# Worked problems on a nanobody against a SUI1 domain

The target is a SUI1 domain-containing protein from animals (Eumetazoa). Its largely helical site sets a hydrophobic patch beside a row of lysines.

Target sequence: RERESVIHGRASDPFADASKGDDLLPAGTEDYIHIRIQQRNGRKTLTTVQGIADDYDEKKLVKAFKKKFACNGTVIEHPEYGEVIQLQGDQRKNICQFLVEIGLAKDDQLKVHGF

Starting nanobody: DVQLVESGGGLVQPGGSLRLSCAASGFTESILVMGWFRQAPGKEREFIGAILVETGMTWYAYSEKGRFTISRDNSKNTLYLQMNSLRPEDTAVYYCAAGLDGDVGDDSWDYWGQGTLVTVSS

Folding the sequences together gives this model.
């Protein structure tokens, strides 16, 4: 099935897809919100959310995600991508649904990786 | 009995301003997010913007760029929508919505108000 990053999570960078050229972006956006999972050589899965607009406060968002999804989470600084939200577990469906439902993102702005 | 009650709608001339209010009452659970939507005749309901109740972070639909402002008065448990530079295309029924903290369901918007009509016309 869909957890393509499960066993190779440690050997694969969850940001690898983000460096690929992709000329077929949805209308009206060059920037996607990228939702990825990372699984290291263990059982722990992390979900990362990258590309939320700079004018939003990711620390405030993480507080809401933690409450809504009952999970741990934090904001990290990535050298290339800036602030990135990390959530414990595979939260890909939960984040995608929540962002769309609360209007912070549209479906065509989200790129979910590792399905 | 949980209620969201919108007020402040009415007739306004193009270029004018209106401030909508949404009074929340009867909530026994914590509110995570509140927001504004609108629905013009014959169109699908459209998201306007929202606020995270605990932190005050706001965000808006791109199409409302700079004309609409959301704020909240915690002491009165009231959500506001300030609308400036109104145009006939803003004519719609405006709805307030709330999503609860700790809701394990799929729906992020648990409660909706009845709506208040805004008409922008000469």
């Amino acid at each position: 099935r869909e957890r393509e990053s499960v066993i190779h999570g440690r050997a694969s960078d969850p940001f690898a897809d983000a460096s690929k050229g992709d000329d077929l972006l949805p209308a009206g956006t060059e920037d996607y919100i990228h939702i990825r999972i990372q699984q290291r050589n263990g059982r722990k899965t992390l979900t990362t959310v990258q590309g939320i607009a700079d004018d939003y406060d990711e620390k405030k968002l993480v507080k809401a995600f933690k409450k809504k999804f009952a999970c741990n989470g934090t904001v990290i600084e990535h050298p290339e991508y800036g602030e990135v939200i990390q959530l414990q577990g595979d939260q890909r469906k939960n984040i995608c649904q929540f962002l769309v439902e609360i209007g912070l993102a549209k479906d065509d702005q989200l790129k979910v990786h590792g399905f | 009995d949980v209620q969201l009650v919108e007020s402040g709608g009415g007739l306004v001339q193009p270029g004018g301003s209106l401030r909508l209010s949404c009074a929340a009452s009867g909530f026994t659970e914590s509110i995570l997010v509140m927001g504004w939507f609108r629905q013009a005749p014959g169109k699908e309901r459209e998201f306007i913007g929202a606020i995270l109740v605990e932190t005050g972070m706001t965000w808006y639909a791109y199409s409302e760029k700079g004309r609409f402002t959301i704020s909240r008065d915690n002491s009165k448990n009231t959500l506001y929508l300030q609308m400036n530079s109104l145009r006939p295309e803003d004519t719609a029924v405006y709805y307030c919505a709330a999503g609860l903290d700790g809701d394990v369901g799929d729906d992020s918007w648990d409660y909706w108000g009845q709506g208040t009509l805004v008409t922008v016309s000469s």

All structures and outcomes here are model predictions, untested by experiment. Residues are numbered sequentially along each chain, not by an antibody scheme. Each design modifies the running best, initially the starting nanobody.

## Design 1

Problem: The binder's CDR3 loop takes methionine in place of Gly99, proline in place of Asp103 and lysine in place of Ser108. Gly99 has no steady contact, Asp103's backbone hydrogen-bonds to target Lys68, and Ser108 touches target Phe98 and hydrogen-bonds to target Glu101. True or false: predicted binding weakens.

Solution: False; it is predicted to strengthen, and this becomes the running best. Met99 packs against target Glu101 and Ile102, Pro103 keeps the backbone bond, and Lys108 only grazes target Glu101. Binder Asp107 gains a salt bridge to target Lys68. Added packing may help, though no substitution is isolated.

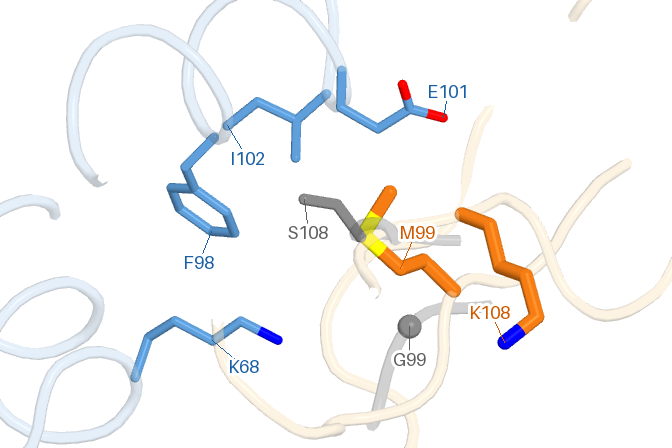
Binder Lys108 and Met99 (orange, old side chain gray) beside target Lys68, Phe98, Glu101 and Ile102 (blue). Only one of the repeated predictions is pictured each time, with dashes for its possible hydrogen bonds; the text follows the consensus of the predictions, so the two can differ.

## Design 2

Problem: The binder takes aspartate in place of Leu32, which rests on target Phe98, and arginine in place of Lys108, which grazes target Glu101. Is this bad news for binding?

Solution: Yes, predicted binding suffers greatly, and no reliable pose emerges. Putting a charge against an aromatic ring is a plausible cause.

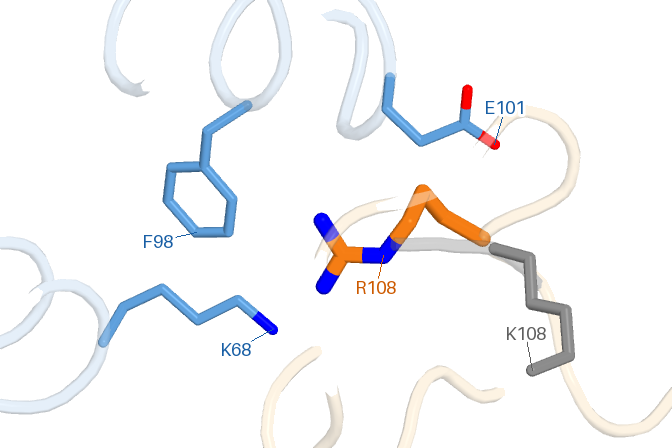
Binder Arg108, overlaid on the earlier pose, with target Lys68, Phe98 and Glu101.

## Design 3

Problem: The binder takes threonine in place of Gly105 and histidine in place of Lys108, which brush target Gln97 and Glu101 respectively. Assess whether this damages binding.

Solution: It does; modelled binding suffers severely, leaving the complex uncertain. Such faint original contacts do not explain the loss.

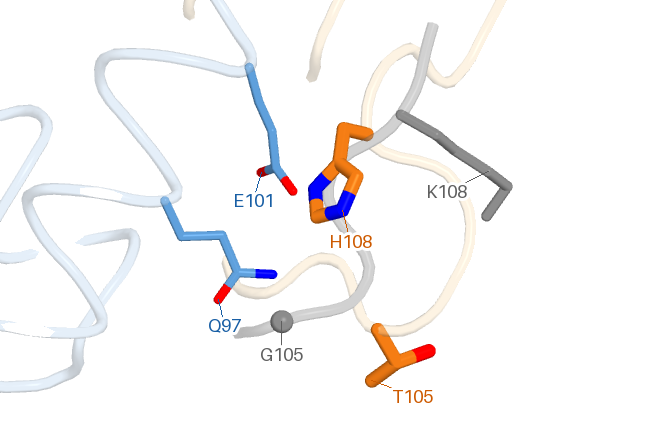
Binder His108 and Thr105 with target Gln97 and Glu101.

## Design 4

Problem: The binder takes glycine in place of Glu54, arginine in place of Trp59 and glutamate in place of Asp107. Glu54 and Asp107 form salt bridges with target Lys67 and Lys68 respectively, while Trp59 lies against target Tyr56, Ile102 and Leu104. Will the target be bound less tightly?

Solution: Yes, far less tightly in the prediction, with no dependable placement. Losing both a salt bridge and a broad hydrophobic ring could account for it.

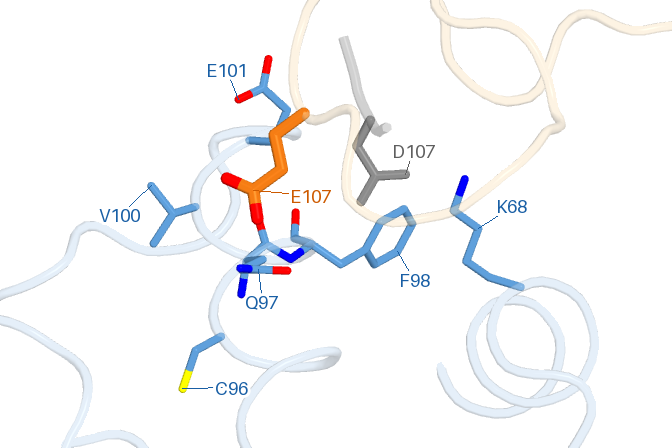
Binder Glu107, overlaid on the earlier pose, near target Lys68, Gln97, Phe98 and Glu101.

## Design 5

Problem: The binder takes glutamate in place of Lys108, beside target Glu101, and tyrosine in place of Trp109, which hydrogen-bonds to that residue's backbone and packs against target Ile102. Does this reduce its hold?

Solution: Yes, the predicted hold is reduced. Glu108 makes no steady contact, and Tyr109 loses the hydrogen bond and merely skims target Ile102. The smaller ring, repulsion from target Glu101, or both may be responsible.

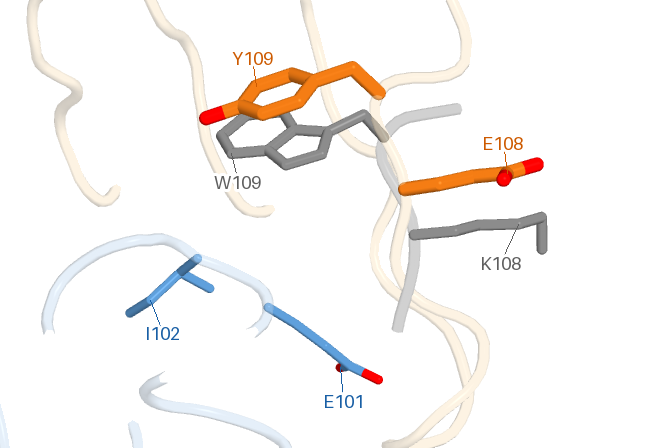
Binder Tyr109 and Glu108 with target Glu101 and Ile102.

## Design 6

Problem: The binder takes glutamate in place of Asp101, which forms a salt bridge with target Lys67. True or false: it becomes a weaker binder.

Solution: False; it is predicted to be stronger and becomes the running best. Binder Glu101 keeps the bridge and packs against target Lys67, while binder Leu32 gains contact with target Ala64, Lys67 and Lys68. Since both acids form the bridge, the benefit may come from the loops settling better without aspartate.

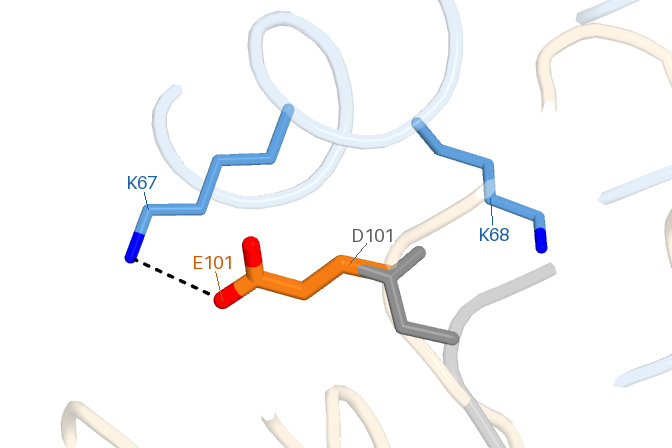
Binder Glu101 with target Lys67 and Lys68.

## Design 7

Problem: The binder takes glutamine in place of Met34, which has no steady contact, and serine in place of Val104, which touches target Phe69. Is this bad news for binding?

Solution: No, good news: predicted binding rises, and both substitutions join the running best. Gln34 still lacks steady contact, and Ser104 brushes target Lys68. The benefit may be indirect: binder Val33 now reaches target Ile102, binder Met99 reaches target Lys68, and binder Gly102 hydrogen-bonds backbone to backbone with target Lys67.

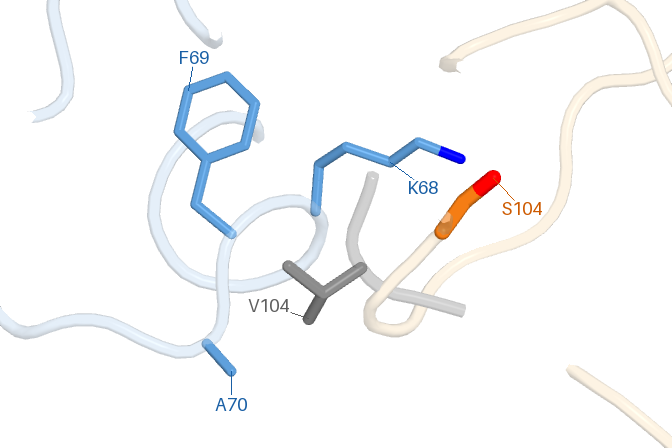
Binder Ser104 with target Lys68, Phe69 and Ala70.

## Design 8

Problem: The binder takes tyrosine in place of Trp59, which covers target Tyr56, Ile102 and Leu104 and hydrogen-bonds to Ile102's backbone. Assess whether this damages binding.

Solution: It does; computed binding falls sharply, with no trustworthy pose. This lone substitution suggests that being aromatic is not enough: tyrosine probably cannot match tryptophan's breadth or the position of its hydrogen-bond donor.

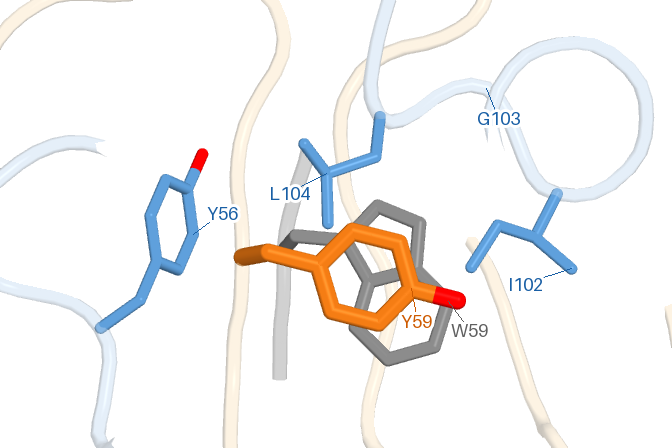
Binder Tyr59 with target Tyr56, Ile102, Gly103 and Leu104.

## Design 9

Problem: The binder takes tryptophan in place of Leu32, tyrosine in place of Leu52 and glutamine in place of Gly102. Leu32 touches target Ala64, Lys67, Lys68 and Phe98, Leu52 touches target Lys60 and Ala64, and Gly102 bonds to target Lys67's backbone. Will the target be bound less tightly?

Solution: Yes, much less tightly according to the model, which cannot place the binder reliably. Larger rings may crowd the helix, and the loop may need glycine's flexibility.

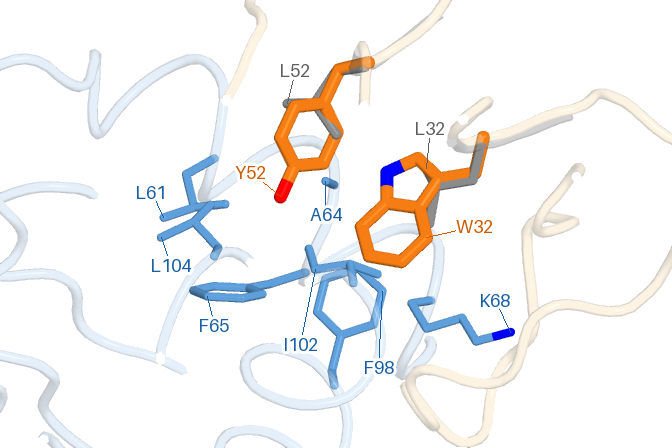
Binder Trp32 and Tyr52, overlaid on the earlier pose, near target Leu61, Ala64, Lys68 and Phe98.

## Design 10

Problem: The binder takes aspartate in place of Leu52, isoleucine in place of Lys108 and lysine in place of Trp109. Leu52 meets target Lys60 and Ala64, Lys108 grazes target Glu101, and Trp109 engages target Glu101 and Ile102. Does this loosen its hold?

Solution: Yes, the predicted hold is greatly reduced and the pose uncertain. Replacing two packed hydrophobic residues with charges is the likely cost.

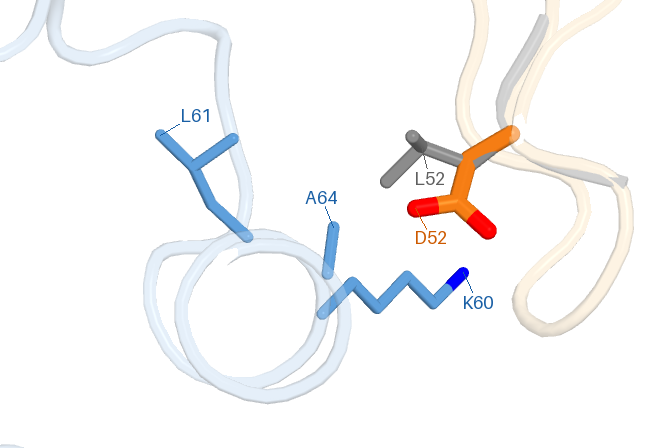
Binder Asp52, overlaid on the earlier pose, with target Lys60, Leu61 and Ala64.

## Design 11

Problem: The binder takes valine in place of Leu52, tryptophan in place of Met99 and histidine in place of Lys108. Leu52 meets target Lys60 and Ala64, Met99 nestles among target Lys68, Phe98, Glu101 and Ile102, and Lys108 skims target Glu101. True or false: predicted binding weakens.

Solution: True; it is predicted to be far weaker, without a credible pose. Tryptophan may overfill methionine's space, although the other substitutions could contribute.

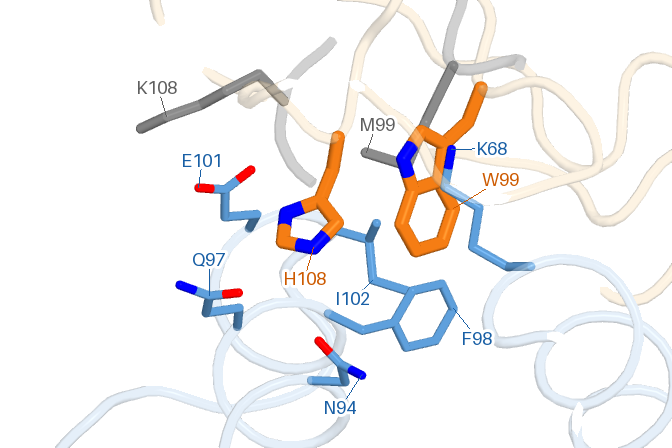
Binder Trp99 and His108 near target Lys68, Phe98, Glu101 and Ile102.

## Design 12

Problem: The binder takes leucine in place of Ala50, tyrosine in place of Leu100 and glutamate in place of Gly102. Ala50 brushes target Ile102, while the backbones of Leu100 and Gly102 hydrogen-bond to target Lys68 and Lys67 respectively. Is this bad news for binding?

Solution: Yes, expected binding suffers badly, and no clear arrangement emerges. As in design 9, losing glycine may distort the loop, but neither design isolates that change.

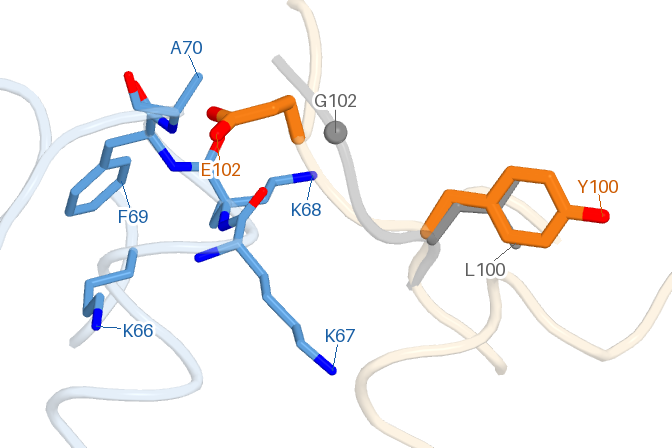
Binder Glu102 and Tyr100, overlaid on the earlier pose, with target Lys66 through Ala70.

## Design 13

Problem: The binder takes aspartate in place of Glu101, aspartate in place of Pro103 and serine in place of Lys108. Binder Glu101 bridges to target Lys67; the other two graze target Lys68 and Glu101 respectively. Assess whether this damages binding.

Solution: It does; predicted binding drops steeply, leaving no dependable pose. Undoing design 6 and losing proline's rigidity may unsettle CDR3. All three are starting residues, so their effect probably depends on the surrounding substitutions.

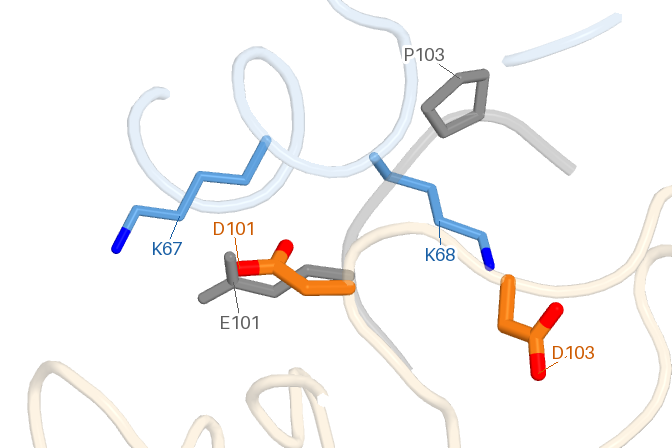
Binder Asp101 and Asp103, overlaid on the earlier pose, with target Lys67 and Lys68.

## Design 14

Problem: The binder takes glutamate in place of Gly105, which has no steady contact, and isoleucine in place of Asp107, which now packs against target Lys68 and Phe98. Will the target be bound less tightly?

Solution: No, more tightly by prediction, making this the running best. Ile107 contacts target Lys68, Phe69, Asn94, Gln97 and Phe98, whereas Glu105 only brushes target Gln97. Isoleucine probably suits these aromatic neighbours better than an acid does, though the substitutions are not tested separately.

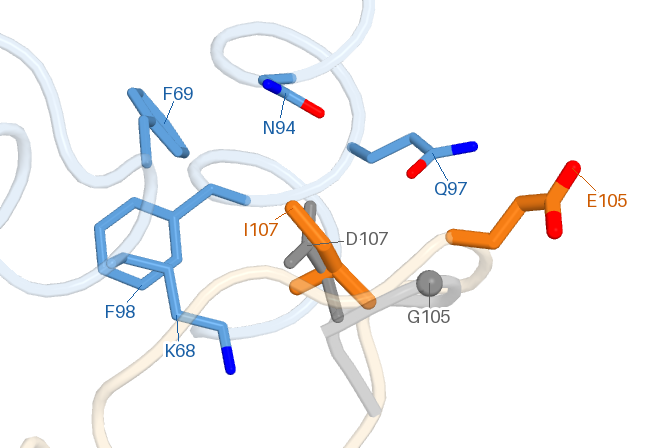
Binder Ile107 and Glu105 with target Lys68, Phe69, Asn94, Gln97 and Phe98.

## Design 15

Problem: The binder takes tryptophan in place of Val33, which rests on target Phe98 and Ile102, and aspartate in place of Ser104, which skims target Lys68 and Asn94. Does this reduce its hold?

Solution: Yes, the modelled hold is far weaker and the placement unreliable. Tryptophan may be too bulky for valine's space on the hydrophobic patch.

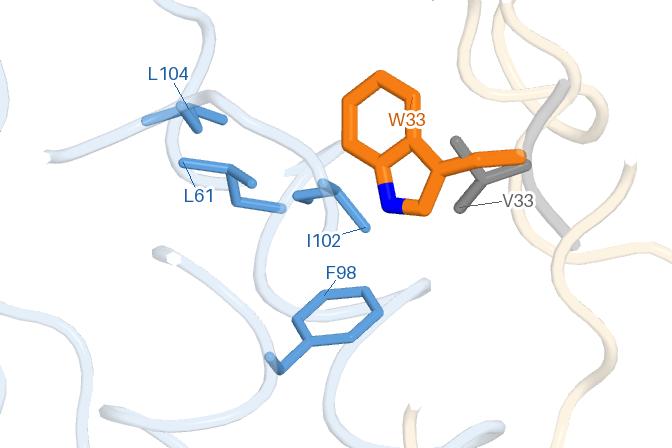
Binder Trp33, overlaid on the earlier pose, with target Leu61, Phe98, Ile102 and Leu104.

## Design 16

Problem: The binder takes threonine in place of Asp106 and serine in place of Lys108, which graze target Gln97 and Glu101 respectively. True or false: it becomes a weaker binder.

Solution: False; predicted binding barely shifts, and the running best stays. Both contacts remain faint, suggesting that these side chains contribute little.

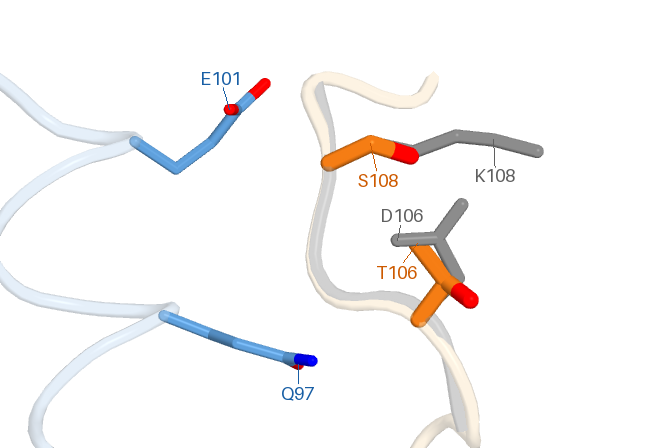
Binder Ser108 and Thr106 with target Gln97 and Glu101.

## Design 17

Problem: The binder takes alanine in place of Glu101, which packs against and bridges to target Lys67, and threonine in place of Lys108, which skims target Glu101. Is this bad news for binding?

Solution: No, the prediction is about neutral, and the running best stays. Ala101 only brushes target Lys67 and Lys68, while Thr108 hydrogen-bonds to target Glu101. The salt bridge may be dispensable, or the new bond may offset its loss.

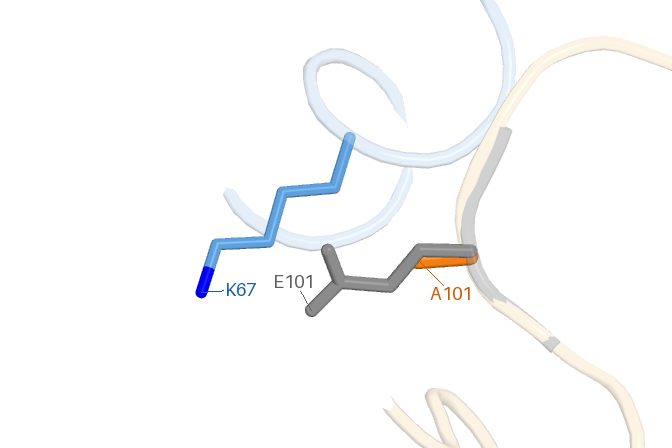
Binder Ala101 beside target Lys67, with the old binder overlaid on the new pose.

## What this target wants

The overall best is design 14, which also carries the substitutions of designs 1, 6 and 7. It is predicted to bind far better than the start, through a confidently modelled interface.

Final sequence: DVQLVESGGGLVQPGGSLRLSCAASGFTESILVQGWFRQAPGKEREFIGAILVETGMTWYAYSEKGRFTISRDNSKNTLYLQMNSLRPEDTAVYYCAAMLEGPSEDIKWDYWGQGTLVTVSS

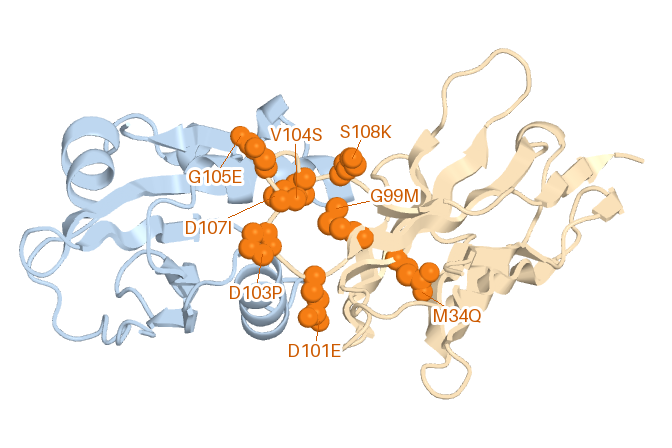
The final complex, with the target pale blue, the binder pale orange and side chains that differ from the start as orange spheres.

The predictions favor medium-sized hydrophobic side chains around target Phe98 and Ile102, supplied by binder Leu32, Val33, Met99 and Ile107, with binder Leu52 against target Lys60 and Ala64. They also favor tryptophans at binder positions 59 and 109, which combine packing with hydrogen bonds to the target backbone; the evidence is clearest for Trp59.

At target Lys67 and Lys68, the favored binder offers a salt bridge from Glu54 and backbone bonds from Leu100 and Gly102, with Pro103 alongside. Binder position 101 does better with glutamate than aspartate, though its charge may be optional, and position 108 accepts lysine, serine or threonine in some combinations.

The predictions disfavor charges at binder positions 32, 52, 59 and 109, bulky rings at 32, 33, 52 and 99, tyrosine for either interface tryptophan, and replacing Gly102. Most of these warnings come from combined substitutions, so individual blame remains an inference.